Designing a minibinder for bacterial methylmalonyl-CoA epimerase

The binder covered a stretch of β-sheet on bacterial methylmalonyl-CoA epimerase, where histidines and glutamates lay beside hydrophobic side chains, bordered by helices and loops. Every binding outcome here came from scoring a computed structure, and nothing was measured.

Target sequence: MKIGRIEHLGIAIKDIEKGISLYRDVLGLKATPVTRKEDMGAAMAFVEIGESSFELMSPVEEPPAGTVGDIMRKFIDKSGEGIHHVAVAVDNIEAALKELEQKGVALIDKAPRPGAHGKIAFIHPKSTYGILIELCEPYHHH

Starting binder, 70 residues: SLSEETIIELLKIKKRYKQSLKYYRSLIKKLKDDDDDDDDDDDKDYRIFPLYKYIMSLEYLIKQIDKALQ

Computed backbone of the complex, before any changes:
Amino acid sequence: MKIGRIEHLGIAIKDIEKGISLYRDVLGLKATPVTRKEDMGAAMAFVEIGESSFELMSPVEEPPAGTVGDIMRKFIDKSGEGIHHVAVAVDNIEAALKELEQKGVALIDKAPRPGAHGKIAFIHPKSTYGILIELCEPYHHH
Amino acid sequence: SLSEETIIELLKIKKRYKQSLKYYRSLIKKLKDDDDDDDDDDDKDYRIFPLYKYIMSLEYLIKQIDKALQ
């Protein structure tokens, strides 16, 4: 298994418009428009940083229970605004998952799923000092 | 312009993605309705959040397929 780079950081924030204003207008970074996902109780945007990105996630007002927005609200209430998960690029996600499982690492996913930019899978935070880690094998290797 | 072979393959991929969307949504519903687990709310959230990530990813990929077929 070879880990190449941080692919993105998932960021939980209370107010996505203020978050975009900071990263785009104060720090001069490129941000996508806000996408509101009512069925997920959340608003989202991406900020490009080199070959990495911040995935900004914000609860809507009164997010339905068990949605992304409710999960972000609970995370913010418990831990404050900040990094919710870390995505790292791997060269071969099937091999990485097999190696991690053989080493006794707790996996949320034993097999990869399609992601927007590559195949993805999640490691359970109980094996990683409380960090939700996403593995990503990009669709383009070379 | 896309070849006929490419169009057919994109439509097959889109169909599989739509089936996966239905499956992930059903899993989320099952996890929300399951009250016989010894559930730590944090642990349930760690199982549900990836499913939403997969749904968002599939919706994005379907949108890209639709743009390519335009």

The binder's second helix made most of the contacts, setting Phe49, Lys53 and Tyr54 against the sheet, while its first helix reached the target's loops. Each variant was made from, and compared with, the best design so far, called the template.

The first variant changed Tyr46 to Thr and Leu51 to Asn in the second helix. Tyr46 had rested against the target's Pro125 and Leu132, while Leu51 had no lasting contact. Predicted affinity decreased sharply, and the binder could not be placed reliably. Asparagine may have destabilized the helix, but the two effects could not be separated.

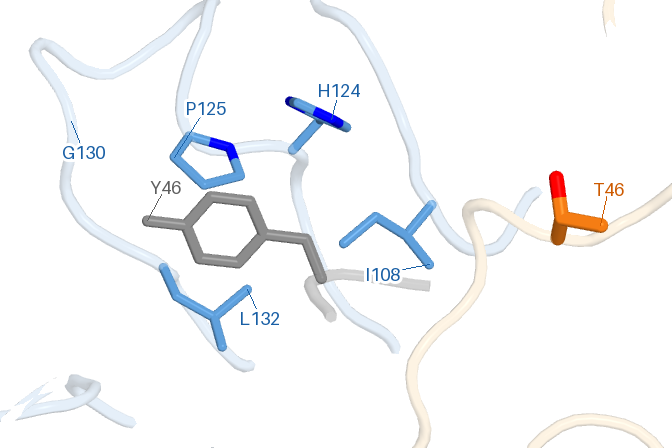
Tyr46 to Thr overlaid on the template's pose, with the old side chain gray, the new one orange and target residues, including Pro125 and Leu132, blue. Only one of the repeated predictions is pictured each time, with dashes for its possible hydrogen bonds; a bond that most other predictions lack is treated as absent in the text.

Next came Tyr17 to Glu, Lys32 to Leu, Leu58 to Glu and Leu61 to Phe. All four had touched target loops: Tyr17 and Leu58 at Pro114, Lys32 at Gly66, and Leu61 at Ala116. The set was predicted to weaken binding. Leu32 kept its contact, but Glu17 and Phe61 lost theirs and Glu58 only grazed Pro114. Charged glutamates probably made poor partners for the nonpolar proline ring.

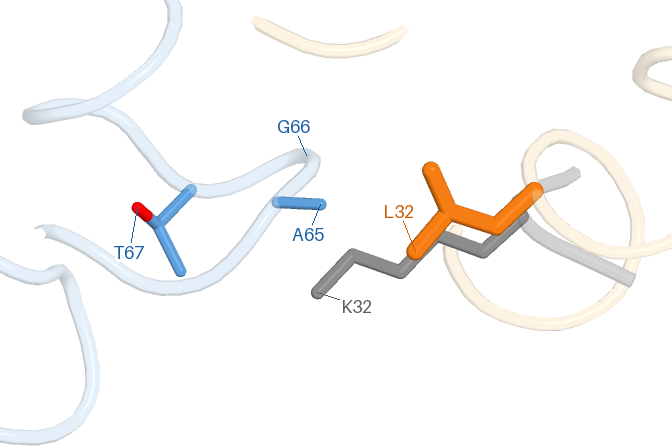
Lys32 to Leu beside target Ala65, Gly66 and Thr67.

Tyr52 to Asn was paired with Lys53 to Val. Tyr52 had lain against the target's Met40, Thr67 and Val68, while Lys53 hydrogen-bonded to its His8 and His85 and formed salt bridges with Glu55 and Glu134. Predicted affinity fell steeply, leaving no dependable model of the complex. A likely cause was that valine could neither reach the glutamates nor offset their charge.

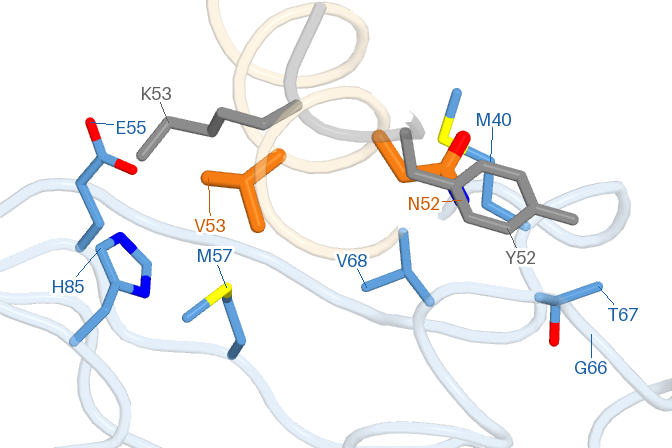
Tyr52 to Asn and Lys53 to Val near target Met40, Glu55 and His85.

Another variant combined Ile48 to Leu, Tyr54 to Ala, Glu59 to Lys and Tyr60 to Arg. On the target, Ile48 had touched Ile71, Glu59 Lys37, and Tyr60 Ala116, while Tyr54 hydrogen-bonded to Asp109 and covered Arg113, Ile120 and Phe122. Predicted affinity decreased. Lys59 found a salt bridge to the target's Asp39 and Arg60 a hydrogen bond to its Ala116 backbone, but Ala54 retained only Arg113. Losing the ring plausibly outweighed those gains.

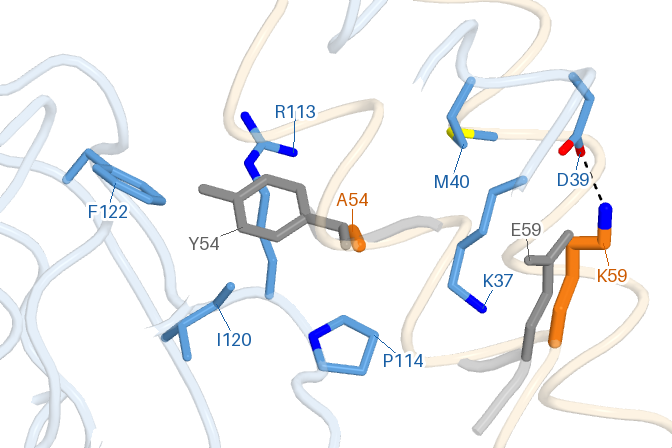
Tyr54 to Ala and Glu59 to Lys near target Asp39, Arg113 and Phe122.

Lys32 to Val, Asp41 to Glu, Asp43 to Glu and Tyr52 to Asn followed. Lys32 had met the target's Gly66, Asp43 its His124, and Tyr52 its Met40, Thr67 and Val68; Asp41 had no steady partner. This combination was predicted to strengthen binding and became the template. Val32 touched the target's Ala65, Glu43 added packing against His124, and Asn52 kept the tyrosine's neighbors while hydrogen-bonding to the Gly66 backbone. Binder Ile28 and Ile48 also gained contact with Gly66, suggesting a closer fit to that loop, though no single mutation could be credited.

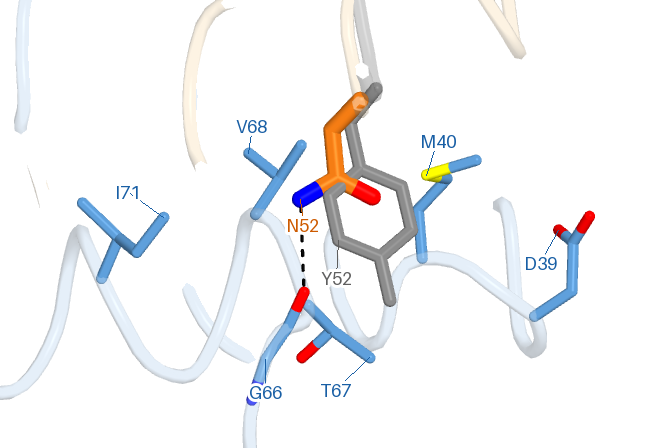
Tyr52 to Asn among target Met40, Gly66, Thr67 and Val68.

The new template received Tyr24 to Asp, Asp42 to Asn, Tyr54 to Gln and Ser57 to Arg. The original residues had made polar contacts with the target's Arg113, Lys78, Asp109 and Ala116 backbone, respectively. Predicted affinity decreased greatly, and no trustworthy placement emerged. Removing the Tyr54 ring and crowding a loop with arginine may both have contributed.

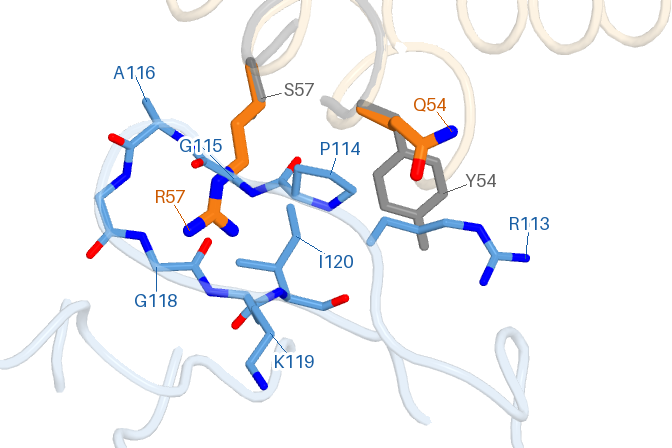
Tyr54 to Gln and Ser57 to Arg overlaid on the template's pose near target Arg113, Ala116 and Ile120.

Tyr54 to Trp came with Ile55 to Val, Leu58 to Phe and Leu61 to Glu. Tyr54 had bonded to the target's Asp109, Ile55 touched its Met40, and Leu58 its Pro114, which Leu61 only brushed. Binding was predicted to weaken substantially. Trp54 lacked the target contacts at Asp109 and Phe122, Phe58 shifted to Gly115, and Glu61 gained a hydrogen bond to His117. The larger rings may have disturbed the helix's seating, since binder Pro50 and Met56 also lost contacts.

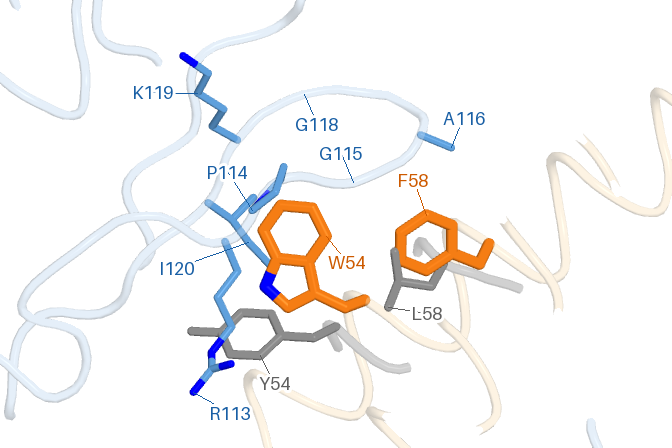
Tyr54 to Trp and Leu58 to Phe beside target Arg113, Pro114 and Gly115.

The next variant carried Tyr24 to Asn, Lys30 to Ala, Glu43 to Asp and Lys53 to Ala. Tyr24 had bonded to the target's Arg113, Glu43 to its His124, and Lys53 to its His8, Glu55 and Glu134; Lys30 had no regular partner. Predicted affinity dropped sharply. Asn24 and Asp43 preserved their hydrogen bonds, whereas Ala53 kept only its packing against target Phe122. The lysine's missing polar network was the likeliest explanation.

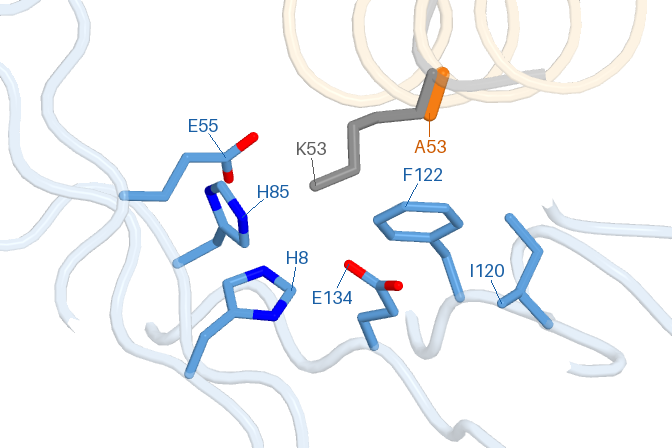
Lys53 to Ala among target His8, Glu55, Phe122 and Glu134.

Tyr24 to Leu and Leu58 to Asn altered the partners of the target's Arg113 and Pro114. The pair was predicted to weaken binding. Both replacements only skimmed those residues, and a new hydrogen bond from binder Ser20 to Arg113 apparently did not make up for the looser fit.

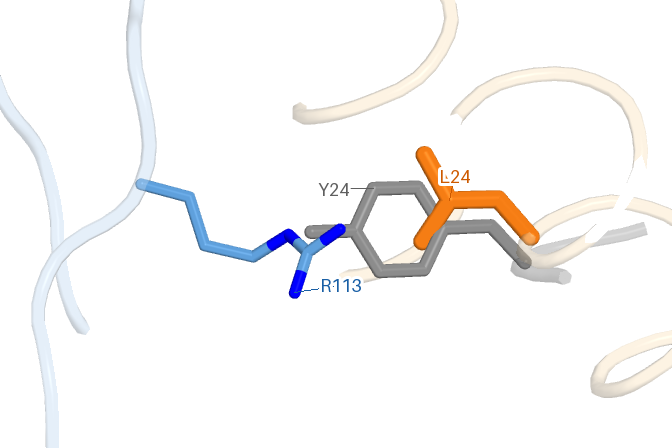
Tyr24 to Leu beside target Arg113.

Glu41 to Leu, Glu43 to Phe, Asp45 to Gln and Lys53 to Ala each removed a charge. Glu41 had grazed the target's Lys74, Glu43 bonded to its His124, Asp45 paired with Lys74, and Lys53 with Glu55 and Glu134. Predicted affinity decreased steeply, and the binder's position became uncertain. This again fitted a need for Lys53, although the other losses could have mattered.

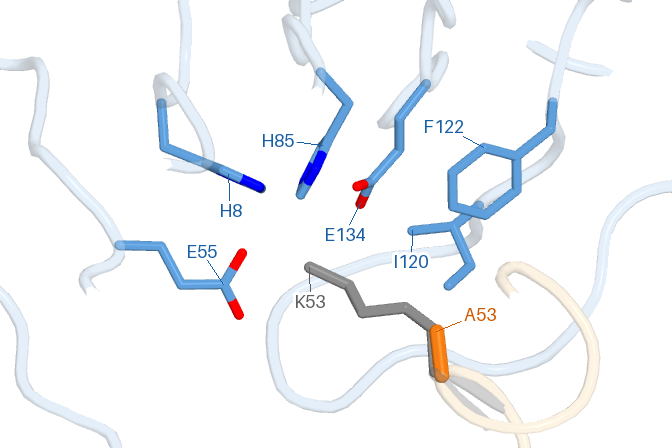
Lys53 to Ala overlaid on the template's pose near target Glu55 and Glu134.

Asp45 to Trp, Tyr46 to Val, Pro50 to Ile and Ser57 to Val were tried together. On the target, Asp45 had engaged Lys74, Tyr46 Pro125, Pro50 Ile108 and Phe122, and Ser57 the Ala116 backbone. They were predicted to weaken binding greatly, with no reliable complex to inspect. Tryptophan could not supply the salt bridge of Asp45, nor valine the hydroxyl of Ser57, which offered possible reasons.

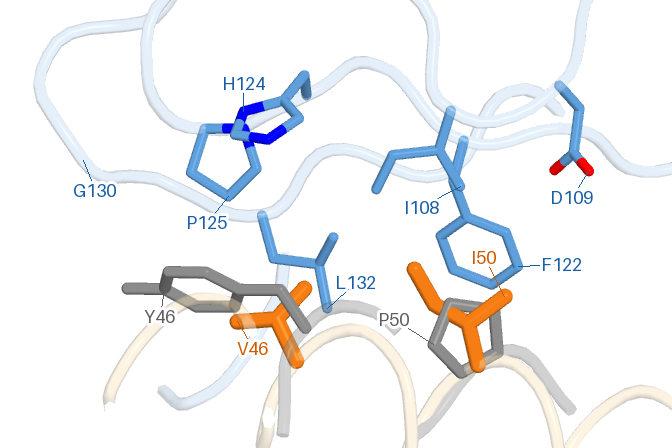
Pro50 to Ile and Tyr46 to Val near target Ile108, Phe122 and Pro125.

Ile28 to Leu and Tyr60 to Asp changed residues that had leaned on the target's Gly66 and Ala116. Predicted affinity decreased. Leu28 scarcely reached Gly66, and Asp60 left Ala116 for a salt bridge with target Lys37. The new charge pair seemed a poor trade for packing against the loops.

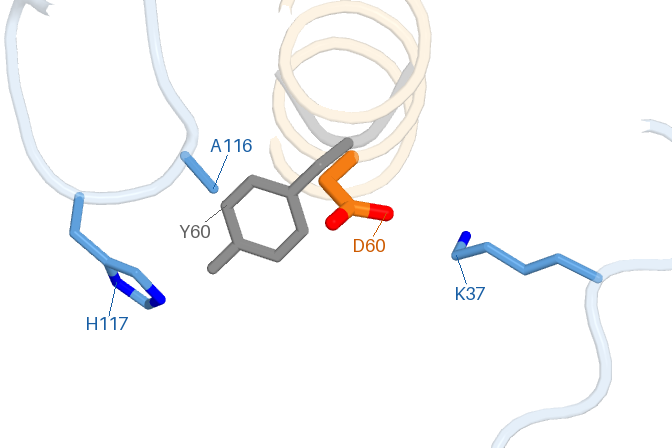
Tyr60 to Asp with target Lys37, Ala116 and His117.

Arg47 to Lys and Leu61 to Ile replaced residues that had lightly touched the target's Ile108 and its Pro114 loop, respectively. Predicted affinity was essentially unchanged, so the template stayed. Lys47 made no persistent contact and Ile61 remained peripheral, consistent with conservative swaps at the edge of an interface.

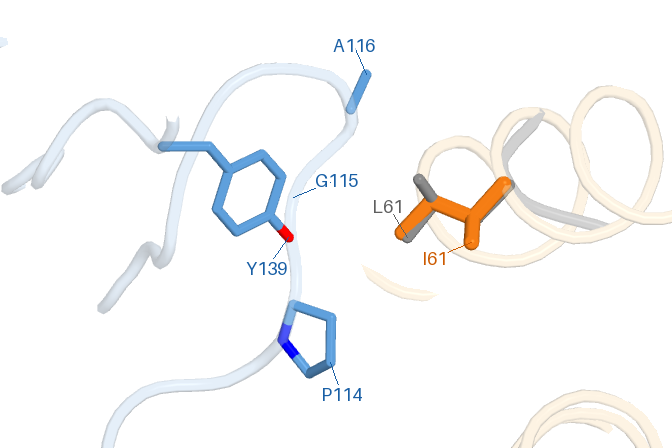
Leu61 to Ile near target Pro114, Gly115 and Tyr139.

Phe49 to Val was then combined with Leu58 to Asn. Phe49 had nestled among the target's Met57, Val68, Ile71, Met72, His84, His85 and Phe122, and Leu58 against its Pro114. Binding was predicted to weaken severely, and no convincing arrangement was found. Asn58 had appeared in a milder loss earlier, suggesting that valine was too small for the phenylalanine's pocket.

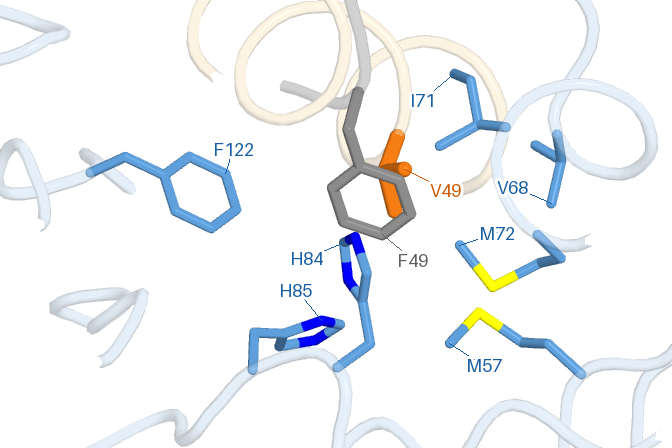
Phe49 to Val among target Met57, Ile71, Met72 and His85.

Glu43 to Arg and Asp45 to Glu changed the partners of the target's His124 and Lys74. Predicted affinity held about level, and neither mutation was kept. Glu45 preserved the salt bridge, while Arg43 lay near the target's like-charged Lys78. Binder Asp42 switched from Lys78 to His124, so this acidic stretch seemed able to rearrange at little cost.

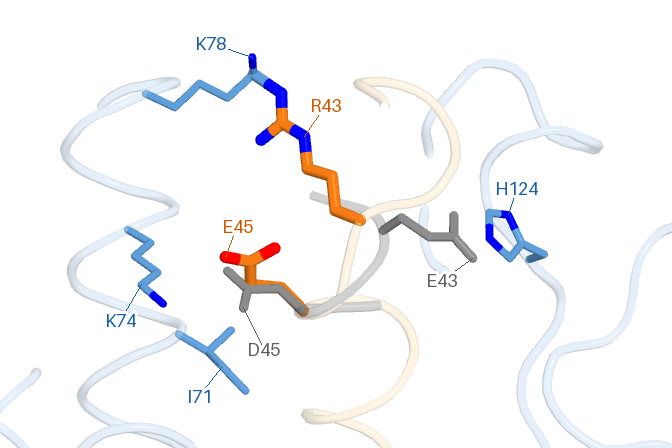
Asp45 to Glu and Glu43 to Arg near target Lys74, Lys78 and His124.

Another set comprised Ile28 to Met, Arg47 to Leu, Asn52 to Asp and Met56 to Phe. Ile28 and Asn52 had contacted the target's Gly66, Arg47 brushed its Ile108, and Met56 lay among its Lys37, Met40, Met44 and Val68. Predicted affinity decreased sharply, without a credible bound structure. Aspartate lacks asparagine's side-chain hydrogen bond donor, and a rigid ring may not have fitted where methionine could bend.

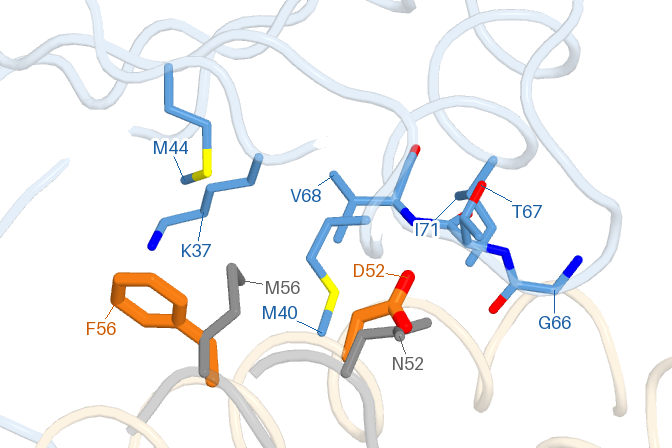
Asn52 to Asp and Met56 to Phe overlaid on the template's pose near target Met40, Met44 and Gly66.

Tyr46 to Thr was tried with Pro50 to Val. Tyr46 had touched the target's Pro125, and Pro50 its Ile108 and Phe122. Predicted affinity increased, and this variant became the template. Thr46 reached both Pro125 and Leu132 on the target, while Val50 kept the proline's partners. Replacing proline may have steadied the helix by restoring a backbone hydrogen bond, although neither mutation was tested alone.

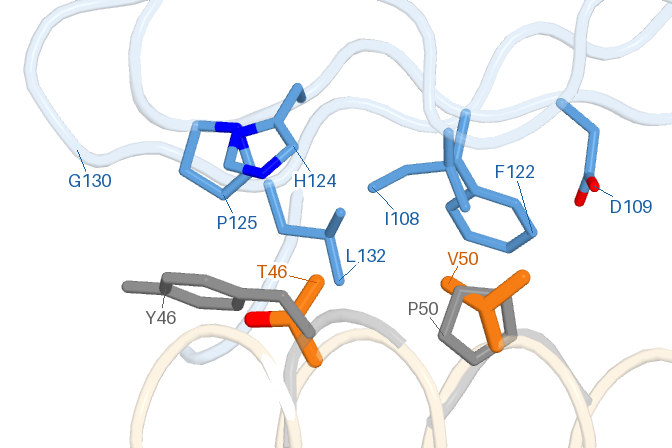
Pro50 to Val and Tyr46 to Thr near target Ile108, Phe122, Pro125 and Leu132.

Asp40 to Pro, in a binder loop with no stable target contact, accompanied Tyr54 to Leu. The tyrosine had engaged the target's Asp109, Arg113, Ile120 and Phe122. The pair was predicted to weaken binding. Leu54 held Arg113 and Ile120 but lost Asp109 and Phe122, suggesting that hydrophobic bulk could not replace a ring tipped with a hydroxyl.

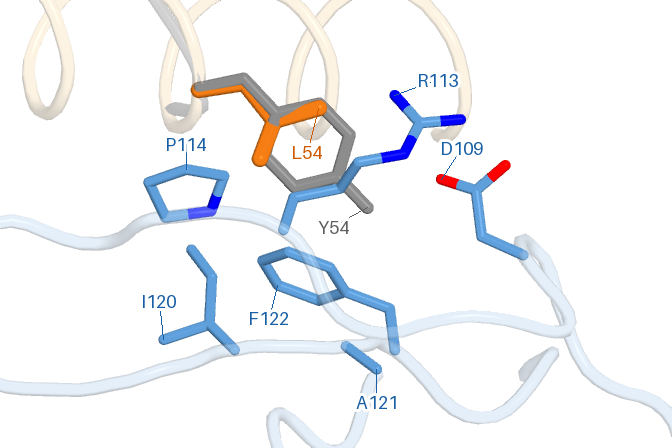
Tyr54 to Leu among target Asp109, Arg113, Ile120 and Phe122.

The best design therefore carried Lys32 to Val, Asp41 to Glu, Asp43 to Glu, Tyr46 to Thr, Pro50 to Val and Tyr52 to Asn. Its interface was modelled with confidence, and its predicted affinity was far above that of the start.

Final sequence: SLSEETIIELLKIKKRYKQSLKYYRSLIKKLVDDDDDDDDEDEKDTRIFVLNKYIMSLEYLIKQIDKALQ

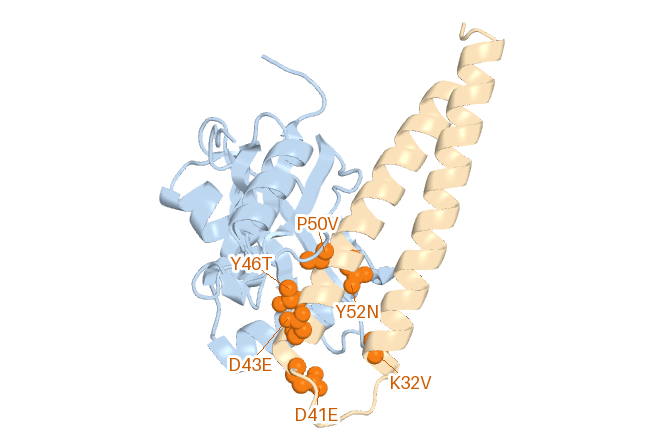
The whole final complex, with the target pale blue, the binder pale orange and side chains that differ from the start as orange spheres.

Against this target, the predictions favored a helix with three apparent anchors. Phe49 filled the pocket lined by the target's Met57, Ile71 and Met72. Lys53 carried a positive charge to its Glu55 and Glu134. Tyr54 covered its Ile120 and Phe122 while hydrogen-bonding to Asp109.

Around these, the favored binder had compact Thr46 and Val50 against hydrophobic patches, Asn52 and Ser57 bonding to loop backbones, flexible Met56 beside the target's methionines, Leu58 and Tyr60 on its Pro114 loop, and acidic residues facing its Lys74 and Lys78. Because mutations came in groups, the warnings remained inferences: the predictions disfavored shrinking Phe49, neutralizing Lys53, replacing Tyr54 even with tryptophan, and trading nonpolar packing on the Pro114 loop for charged or small polar side chains.